# A nanobody at the strands and loops of a single-stranded DNA-binding protein

The starting design was a 125-residue nanobody modelled against the strands and adjoining loops of its target, a single-stranded DNA-binding protein from Clostridia. Every structure and outcome here reflects a computed view of the interface, and none was measured in a laboratory.

Target sequence: MNNVSLVGRLAGDPGLRYTEGGTALAGFVLAVDRPYTDENGEKEVEFIKIVAFGKVGEACAKYLSKGRRVGVGGSLRTARWQGEDGRSRQRVEVVARMVEFLDGKHRYEQNANEENEGSESNG

Starting binder sequence: QVQLVESGGGSVQAGGSLRLSCAASGQFSRIKAVGWFRQAPGKEREGVAALDTDYEITYYADSVKGRFTVSLDNAKNTVYLQMNSLKPEDTALYYCAATFDLPKFYLEPEEYKYWGQGTQVTVSA

Computed backbone of the complex, before any changes:
């Protein structure tokens, strides 16, 4: 079982690409508060890369922006690369299956579900 | 180590287009992100557009969304910035930047280690 649930705010505006088949692929970084305060003077926030495909990804790119609060349900993936010093680096990413818009302001059902064919999933 | 050389800058009237190129030499395959940044006189350097090399996901500042397109040509080790519908406020020195580490913030200059020399873009009214 590989399942992750996160609540946080976008650290920046989402990115977007469409695959050759027309599937949307969106990316953003989620700032997730840690449960305890750290005395190091450092930020008490985890930054988690989120990647979302298809309709979920398209909605994220269309309606989300820096500072928006979301819930993310998905799976962990490990990104691996070789850093500047030549050493192996790795970072956890989340492939989102669900992104729920959590801002308490106005929920734009038409904005979150632009298909107009059914109800949107509510955050 | 990678070296970046920008080209394609110049003068254009408002509404015009330019395409900037960023040619990379060295360890291009290790680059995890490439970004375009700009600095107008008296202002701080700001992110314009960036590209994640793993997913080829692109990121844009609000001020350029719909007008600018960043793209990658792996065969030529070159990143492009297509700038359409140029405005006088786009006038700036444009820099290409790259990093071997995955950024947390794709449009933040401090995420990038390798920088080109810049190419001037001037948009007249």
């Amino acid at each position: 079982m590989n399942n992750v649930s996160l609540v946080g705010r976008l650290a920046g505006d989402p990115g977007l690409r469409y695959t050759e088949g027309g599937t949307a692929l969106a990316g953003f970084v989620l700032a997730v508060d840690r449960p305890y305060t750290d005395e190091n003077g450092e930020k008490e926030v985890e930054f988690i890369k989120i990647v979302a495909f298809g309709k979920v990804g398209e909605a994220c790119a269309k309606y989300l922006s820096k500072g928006r609060r979301v819930g993310v349900g998905g799976s962990l993936r490990t990104a691996r690369w070789q850093g500047e010093d030549g050493r192996s680096r790795q970072r956890v990413e989340v492939v989102a299956r669900m992104v729920e818009f959590l801002d308490g302001k106005h929920r734009y059902e038409q904005n979150a579900n632009e298909e107009n064919e059914g109800s949107e999933s509510n955050g | 180590q990678v070296q970046l050389v920008e080209s394609g800058g110049g003068s254009v009237q408002a509404g015009g287009s330019l395409r900037l190129s960023c040619a990379a030499s060295g360890q291009f395959s290790r680059i995890k992100a490439v970004g375009w940044f700009r600095q107008a006189p008296g202002k701080e350097r700001e992110g314009v557009a960036a590209l994640d090399t793993d997913y080829e996901i692109t990121y844009y500042a609000d001020s350029v969304k719909g007008r600018f397109t960043v793209s990658l040509d792996n065969a030529k080790n070159t990143v492009y910035l297509q700038m359409n519908s140029l405005k006088p406020e786009d006038t700036a020195l444009y820099y290409c930047a790259a990093t071997f580490d995955l950024p947390k913030f794709y449009l933040e200059p401090e995420e990038y280690k390798y920088w080109g020399q810049g190419t001037q873009v001037t948009v007249s009214a």

Numbering runs sequentially along each chain and follows no antibody scheme. The binder's second recognition loop, CDR2, lay along target residues Pro14 to Arg17 and Leu25 to Gly27, while its Asp52 paired with target Lys49. CDR3 reached across target Phe47, Trp81, Glu84 and Arg91, and CDR1 met target Trp81 and Gly83. Each trial made one swap in the running best and was compared with it.

## CDR3 at target Arg91 and CDR2 at target Leu16

Owing to Leu102Trp in CDR3, the complex was predicted to strengthen, and this variant became the running best. Leucine had rested against target Trp81 and Arg91, whereas tryptophan kept the Arg91 contact. Elsewhere, binder Tyr55 gained packing with target Glu93, and binder Ile57 with target Gly27. A broad aromatic ring suits arginine's flat, charged end, which may explain the gain, although the CDR2 adjustments could also have contributed.

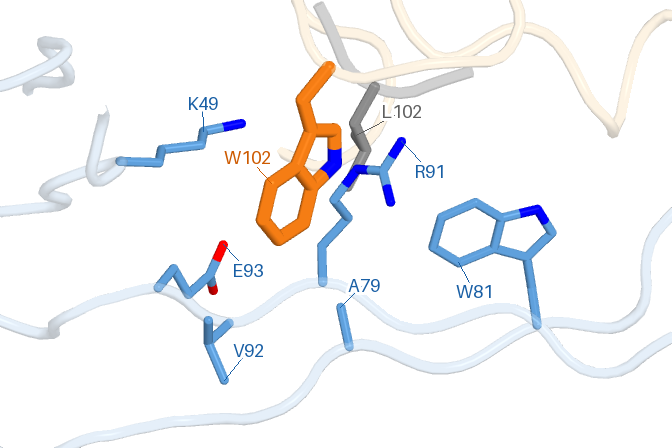
Leu102Trp is shown with the old side chain in gray, the new one in orange and target residues, including Trp81 and Arg91, in blue. The close-ups each come from a single predicted structure, whose polar contacts are dashed; the description keeps to bonds found in a majority of the models.

Once Thr58Leu was made in CDR2, the binder was expected to hold the target more tightly, and the swap was carried forward. The backbone-to-backbone hydrogen bond with target Leu16 survived, while threonine's side-chain bond to that backbone disappeared. No new contact appeared, so the contacts left the improvement unexplained.

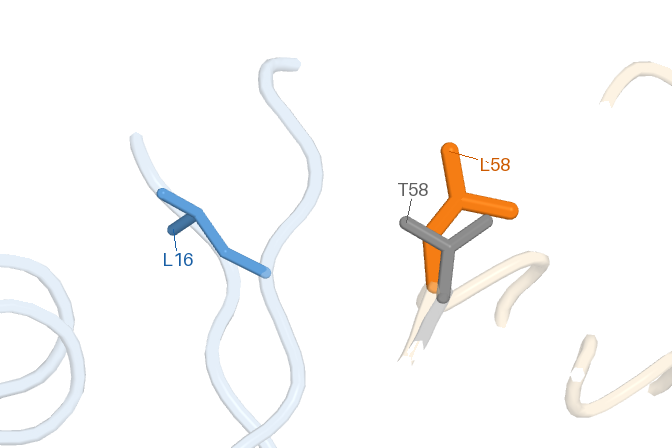
Thr58Leu is shown beside target Leu16.

## Lysines against target Trp81 and Phe47

For Lys32Arg in CDR1, predicted binding was about level, and the running best kept lysine. Both side chains lay against target Trp81, which also regained contact with binder Trp102. Either long, positive side chain apparently suited the target's aromatic ring.

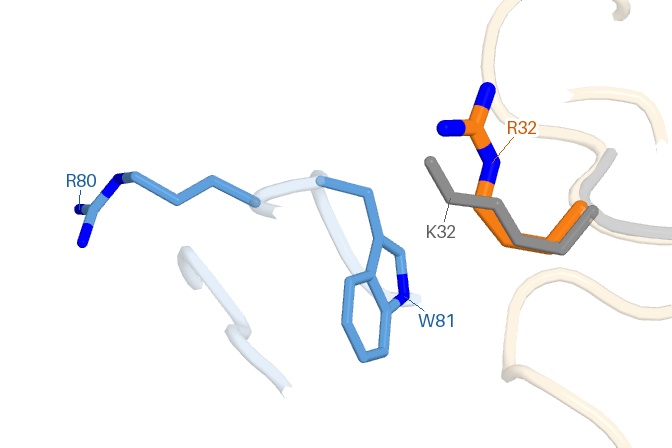
Lys32Arg is shown with target Arg80 and Trp81.

With Lys104Val in CDR3, the modelled complex weakened greatly, and the swap was dropped. Lysine had leaned on target Phe47, but the valine variant could not be placed reliably on the target. Its contacts were therefore unknown, and any role for lysine's flexibility or charge remained conjecture.

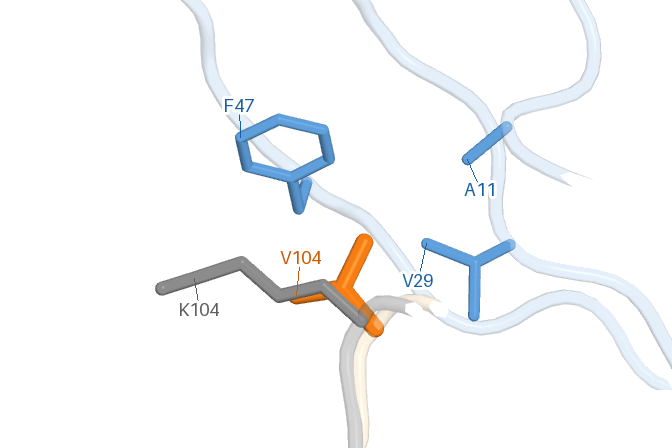
The Lys104Val variant is laid onto the earlier design's pose, near target Ala11, Val29 and Phe47.

## Around target Glu93 and Glu84

Once Tyr55Ile was introduced in CDR2, the binder was predicted to hold far more loosely, so tyrosine stayed. Tyrosine had packed against target Leu25, Lys49, Val51 and Glu93, and had hydrogen-bonded to Glu93. Isoleucine retained only the Val51 packing and a backbone hydrogen bond to target Arg17. It probably lacked the reach and polar tip this site favored. Added packing of binder Ile57 on target Ala26 and binder Trp102 on target Trp81 did not compensate.

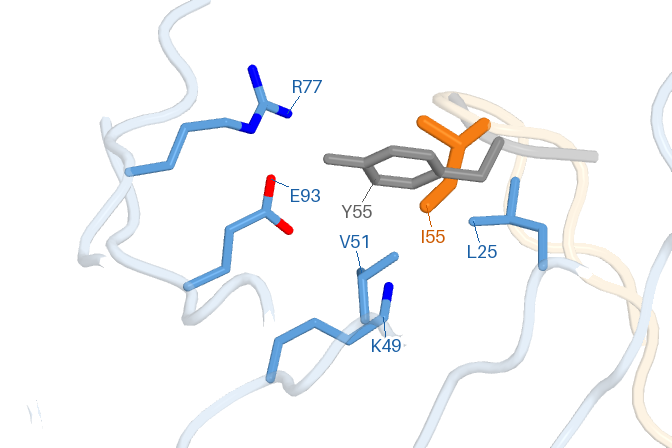
Tyr55Ile is shown among target Leu25, Lys49, Val51, Arg77 and Glu93.

For Tyr114Arg in CDR3, computed binding was up, and the variant became the running best. A hydrogen bond to target Glu84 gave way to a salt bridge, plausibly a better match for this acidic loop residue. Other shifts may have mattered too. Binder Arg30 exchanged its hydrogen bond to the target's Gly83 backbone for bonds to Gln82 and the Glu84 backbone. Target Lys49 gained a salt bridge with binder Asp54 and lost its hydrogen bond with binder Tyr106.

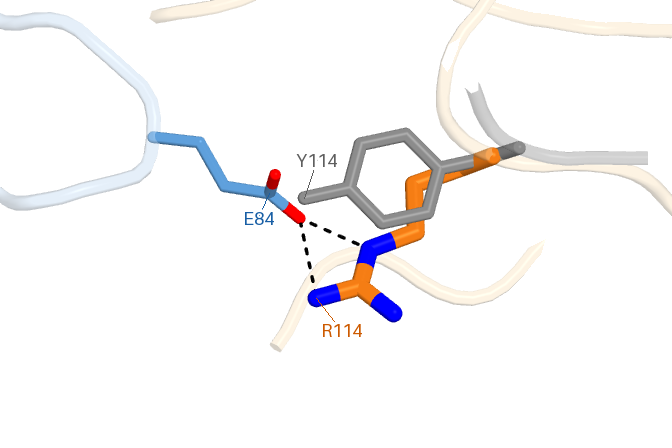
Tyr114Arg is shown beside target Glu84.

After Arg114Lys, the modelled complex stayed about as strong, and arginine was retained. Lysine formed the same salt bridge with target Glu84, suggesting that positive charge mattered more here than the shape of the group carrying it.

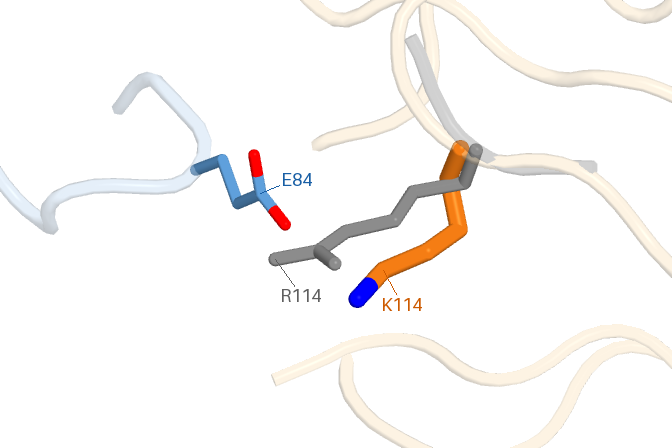
Arg114Lys is shown with target Glu84.

Once Tyr55Phe was made in CDR2, the binder was expected to bind much more loosely, and the swap was discarded. Removing the hydroxyl cost the hydrogen bonds that tyrosine was then making to target Arg77 and Glu93. The ring touched target Val51 and Arg77 but left Leu25, Lys49 and Glu93. Binder Asp54 also came near the like-charged target Glu93, and binder Ile57 and Trp102 lost some packing. Together with the isoleucine result, this implied that the site needed tyrosine's hydroxyl, and that hydrophobic bulk alone was insufficient.

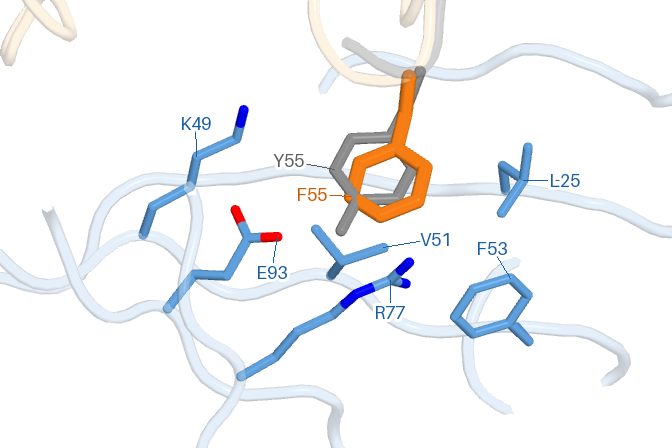
Tyr55Phe is shown among target residues including Val51, Arg77 and Glu93.

## From target Phe47 to the Glu84 loop

For Lys104Trp in CDR3, predicted binding was sharply down, and lysine remained. Tryptophan kept the contact with target Phe47 and added Val29 and Arg91. However, binder Asp54 and Tyr55 lost their contacts with target Lys49, and binder Ile57 left target Ala26. The extra local packing may have come at the expense of CDR2's fit. With both valine and tryptophan faring badly, a flexible, charged side chain seemed preferable here.

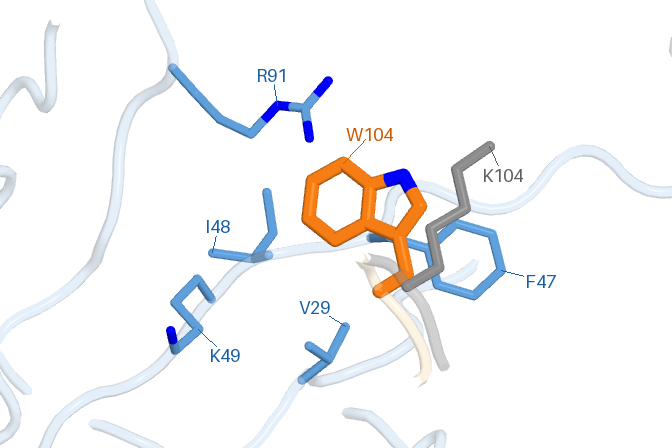
Lys104Trp is shown with target residues including Val29, Phe47, Lys49 and Arg91.

Owing to Lys32Phe in CDR1, the computed complex weakened markedly, and the swap was set aside. Where lysine had lain on target Trp81, phenylalanine met Arg91 instead. Binder Arg30 lost its bond to target Gln82, and binder Asp54 approached the like-charged target Glu93. Target Lys49 lost binder Asp54 and Tyr55, though it regained a bond to binder Tyr106. Since arginine had been tolerated, a long, positive side chain against Trp81 probably helped seat the binder.

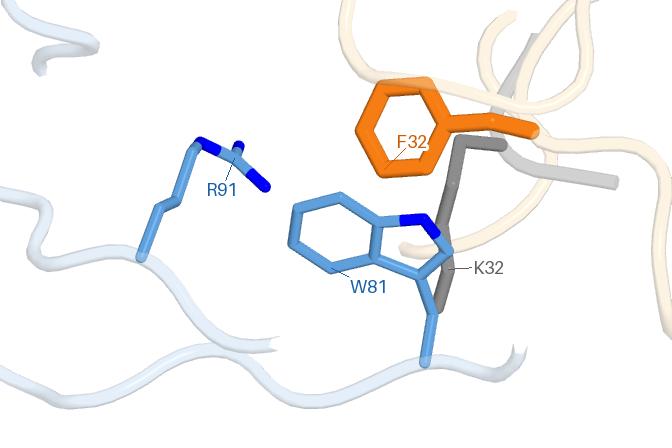
Lys32Phe is shown with target Trp81 and Arg91.

Once Phe100Tyr was introduced in CDR3, the binder was predicted to hold more loosely, so phenylalanine stayed. Tyrosine preserved the backbone hydrogen bond to target Trp81 and the packing on Glu84, adding a backbone bond to Glu84 and contact with Gly83. Binder Arg30, however, traded its bonds to target Gln82 and Glu84 for the Gly83 backbone, and binder Asp54 lost its salt bridge. Binder Asp101 gained a bond to target Trp81 but approached the negative Glu84. These rearrangements may have outweighed the local gains.

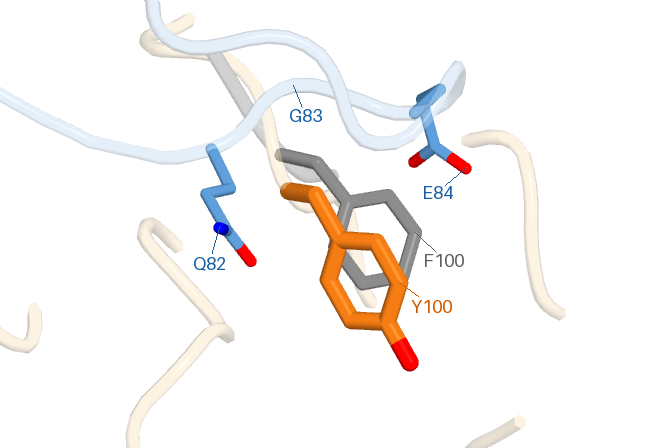
Phe100Tyr is shown beside target Gln82, Gly83 and Glu84.

For Arg30Thr in CDR1, computed binding was essentially flat, and the running best was unchanged. Arginine's hydrogen bonds to target Gln82 and the Glu84 backbone were replaced by packing against Gly83 and Glu84, while binder Val2 gained a backbone hydrogen bond to target Glu84. This part of the target seemed to accept either arrangement.

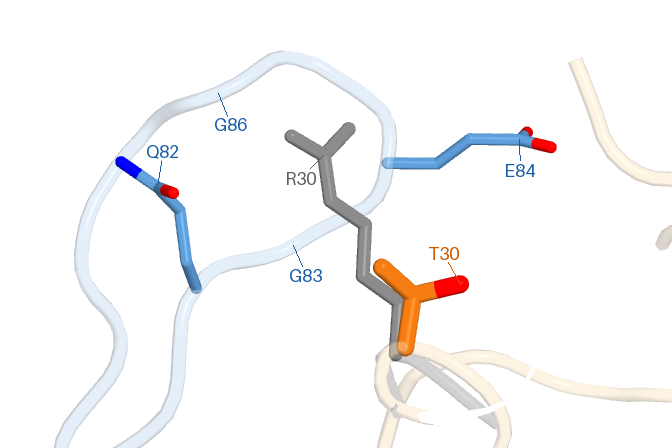
Arg30Thr is shown with target Gln82, Gly83, Glu84 and Gly86.

## Around target Lys49

With Asp52Phe in CDR2, the complex was predicted to weaken greatly, and aspartate was kept. Aspartate had formed a salt bridge with target Lys49, whereas the variant yielded no dependable binding position. Replacing the lysine's charge partner with a bulky neutral ring was a plausible cause, but there were no reliable new contacts to inspect.

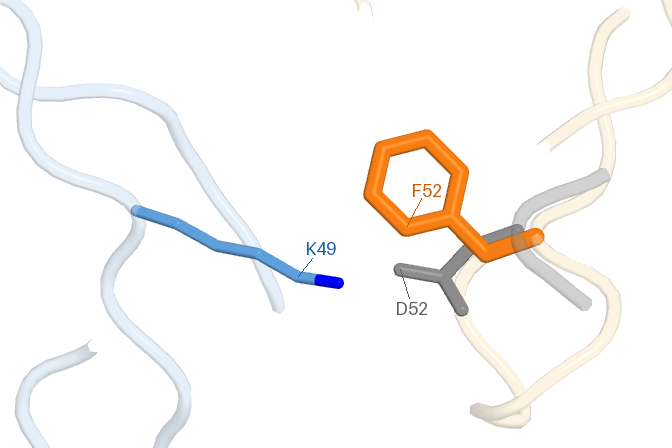
The Asp52Phe variant is laid onto the earlier design's pose, beside target Lys49.

Once Ile57Trp was made in CDR2, the binder's modelled grip was far looser, and the swap was dropped. Isoleucine had fitted against target Gly15, Leu16, Leu25, Ala26 and Gly27. Tryptophan kept most of that packing, reached target Lys49 and hydrogen-bonded to the Leu25 backbone. Yet binder Leu58 lost its backbone pairing with target Leu16, binder Asp54 lost its salt bridge, and binder Tyr55 no longer packed against target Glu93. The larger ring probably wedged CDR2 away from a closely fitting surface.

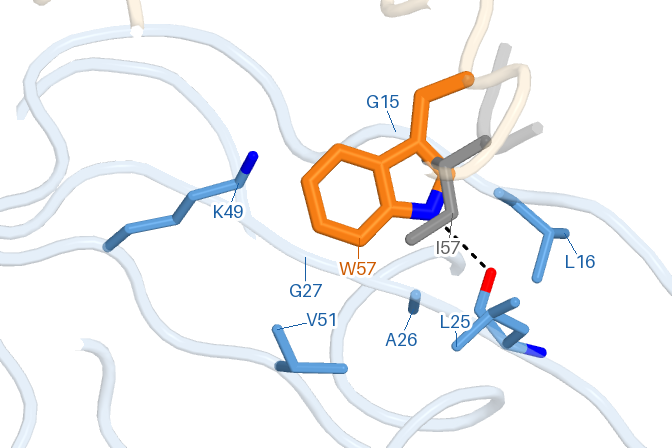
Ile57Trp is shown among target residues including Gly15, Leu16, Leu25, Gly27 and Lys49.

For Tyr106Asp in CDR3, predicted binding was steeply down, and tyrosine remained. Tyrosine had only grazed target Val29 and Lys49, and aspartate made no persistent contact with the target. The contacts did not explain so large a loss, although tyrosine may have supported the shape of CDR3.

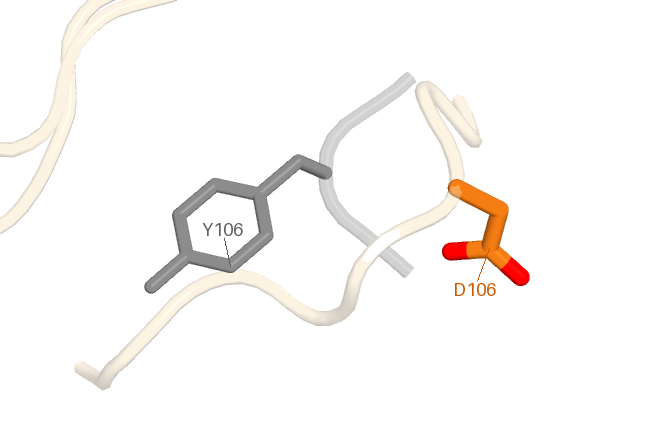
Tyr106Asp is shown with the old binder laid onto the new pose and no target residue near enough to draw.

## The whole interface

The best design overall combined Thr58Leu, Leu102Trp and Tyr114Arg. It was predicted to bind far better than the starting design, with a confidently modelled interface.

Final binder sequence: QVQLVESGGGSVQAGGSLRLSCAASGQFSRIKAVGWFRQAPGKEREGVAALDTDYEILYYADSVKGRFTVSLDNAKNTVYLQMNSLKPEDTALYYCAATFDWPKFYLEPEEYKRWGQGTQVTVSA

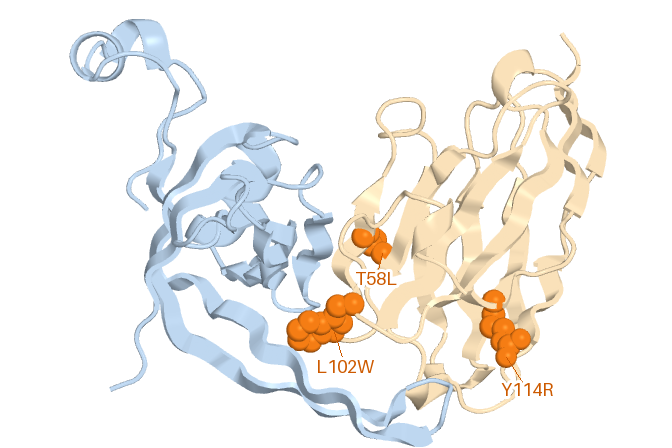
The final complex is shown with the target in pale blue, the binder in pale orange and the side chains that differ from the start as orange spheres.

Along the target's strands, the predictions favored a closely fitted CDR2: acidic Asp52 against target Lys49, the Tyr55 hydroxyl against target Arg77 and Glu93, and compact, hydrophobic Ile57 over target Gly15 and Gly27. Leucine was preferred to threonine at binder position 58, whose backbone paired with target Leu16.

Elsewhere they favored a large aromatic side chain at binder position 102, where tryptophan ultimately touched target Lys49, Ala79, Trp81 and Arg91 to Glu93. Lysine or arginine suited binder position 32 against target Trp81 and position 114 against target Glu84, while lysine suited position 104 against target Phe47. Binder position 30 accepted either arginine or threonine.

The predictions argued against hydrophobic replacements for binder Lys32, Asp52 and Lys104, removing the hydroxyl at position 55, adding one at 100, enlarging 57 to tryptophan, or placing aspartate at 106. Extra contacts at a single position tended not to pay when they disturbed the backbone pairing with target Leu16 or the network around target Lys49.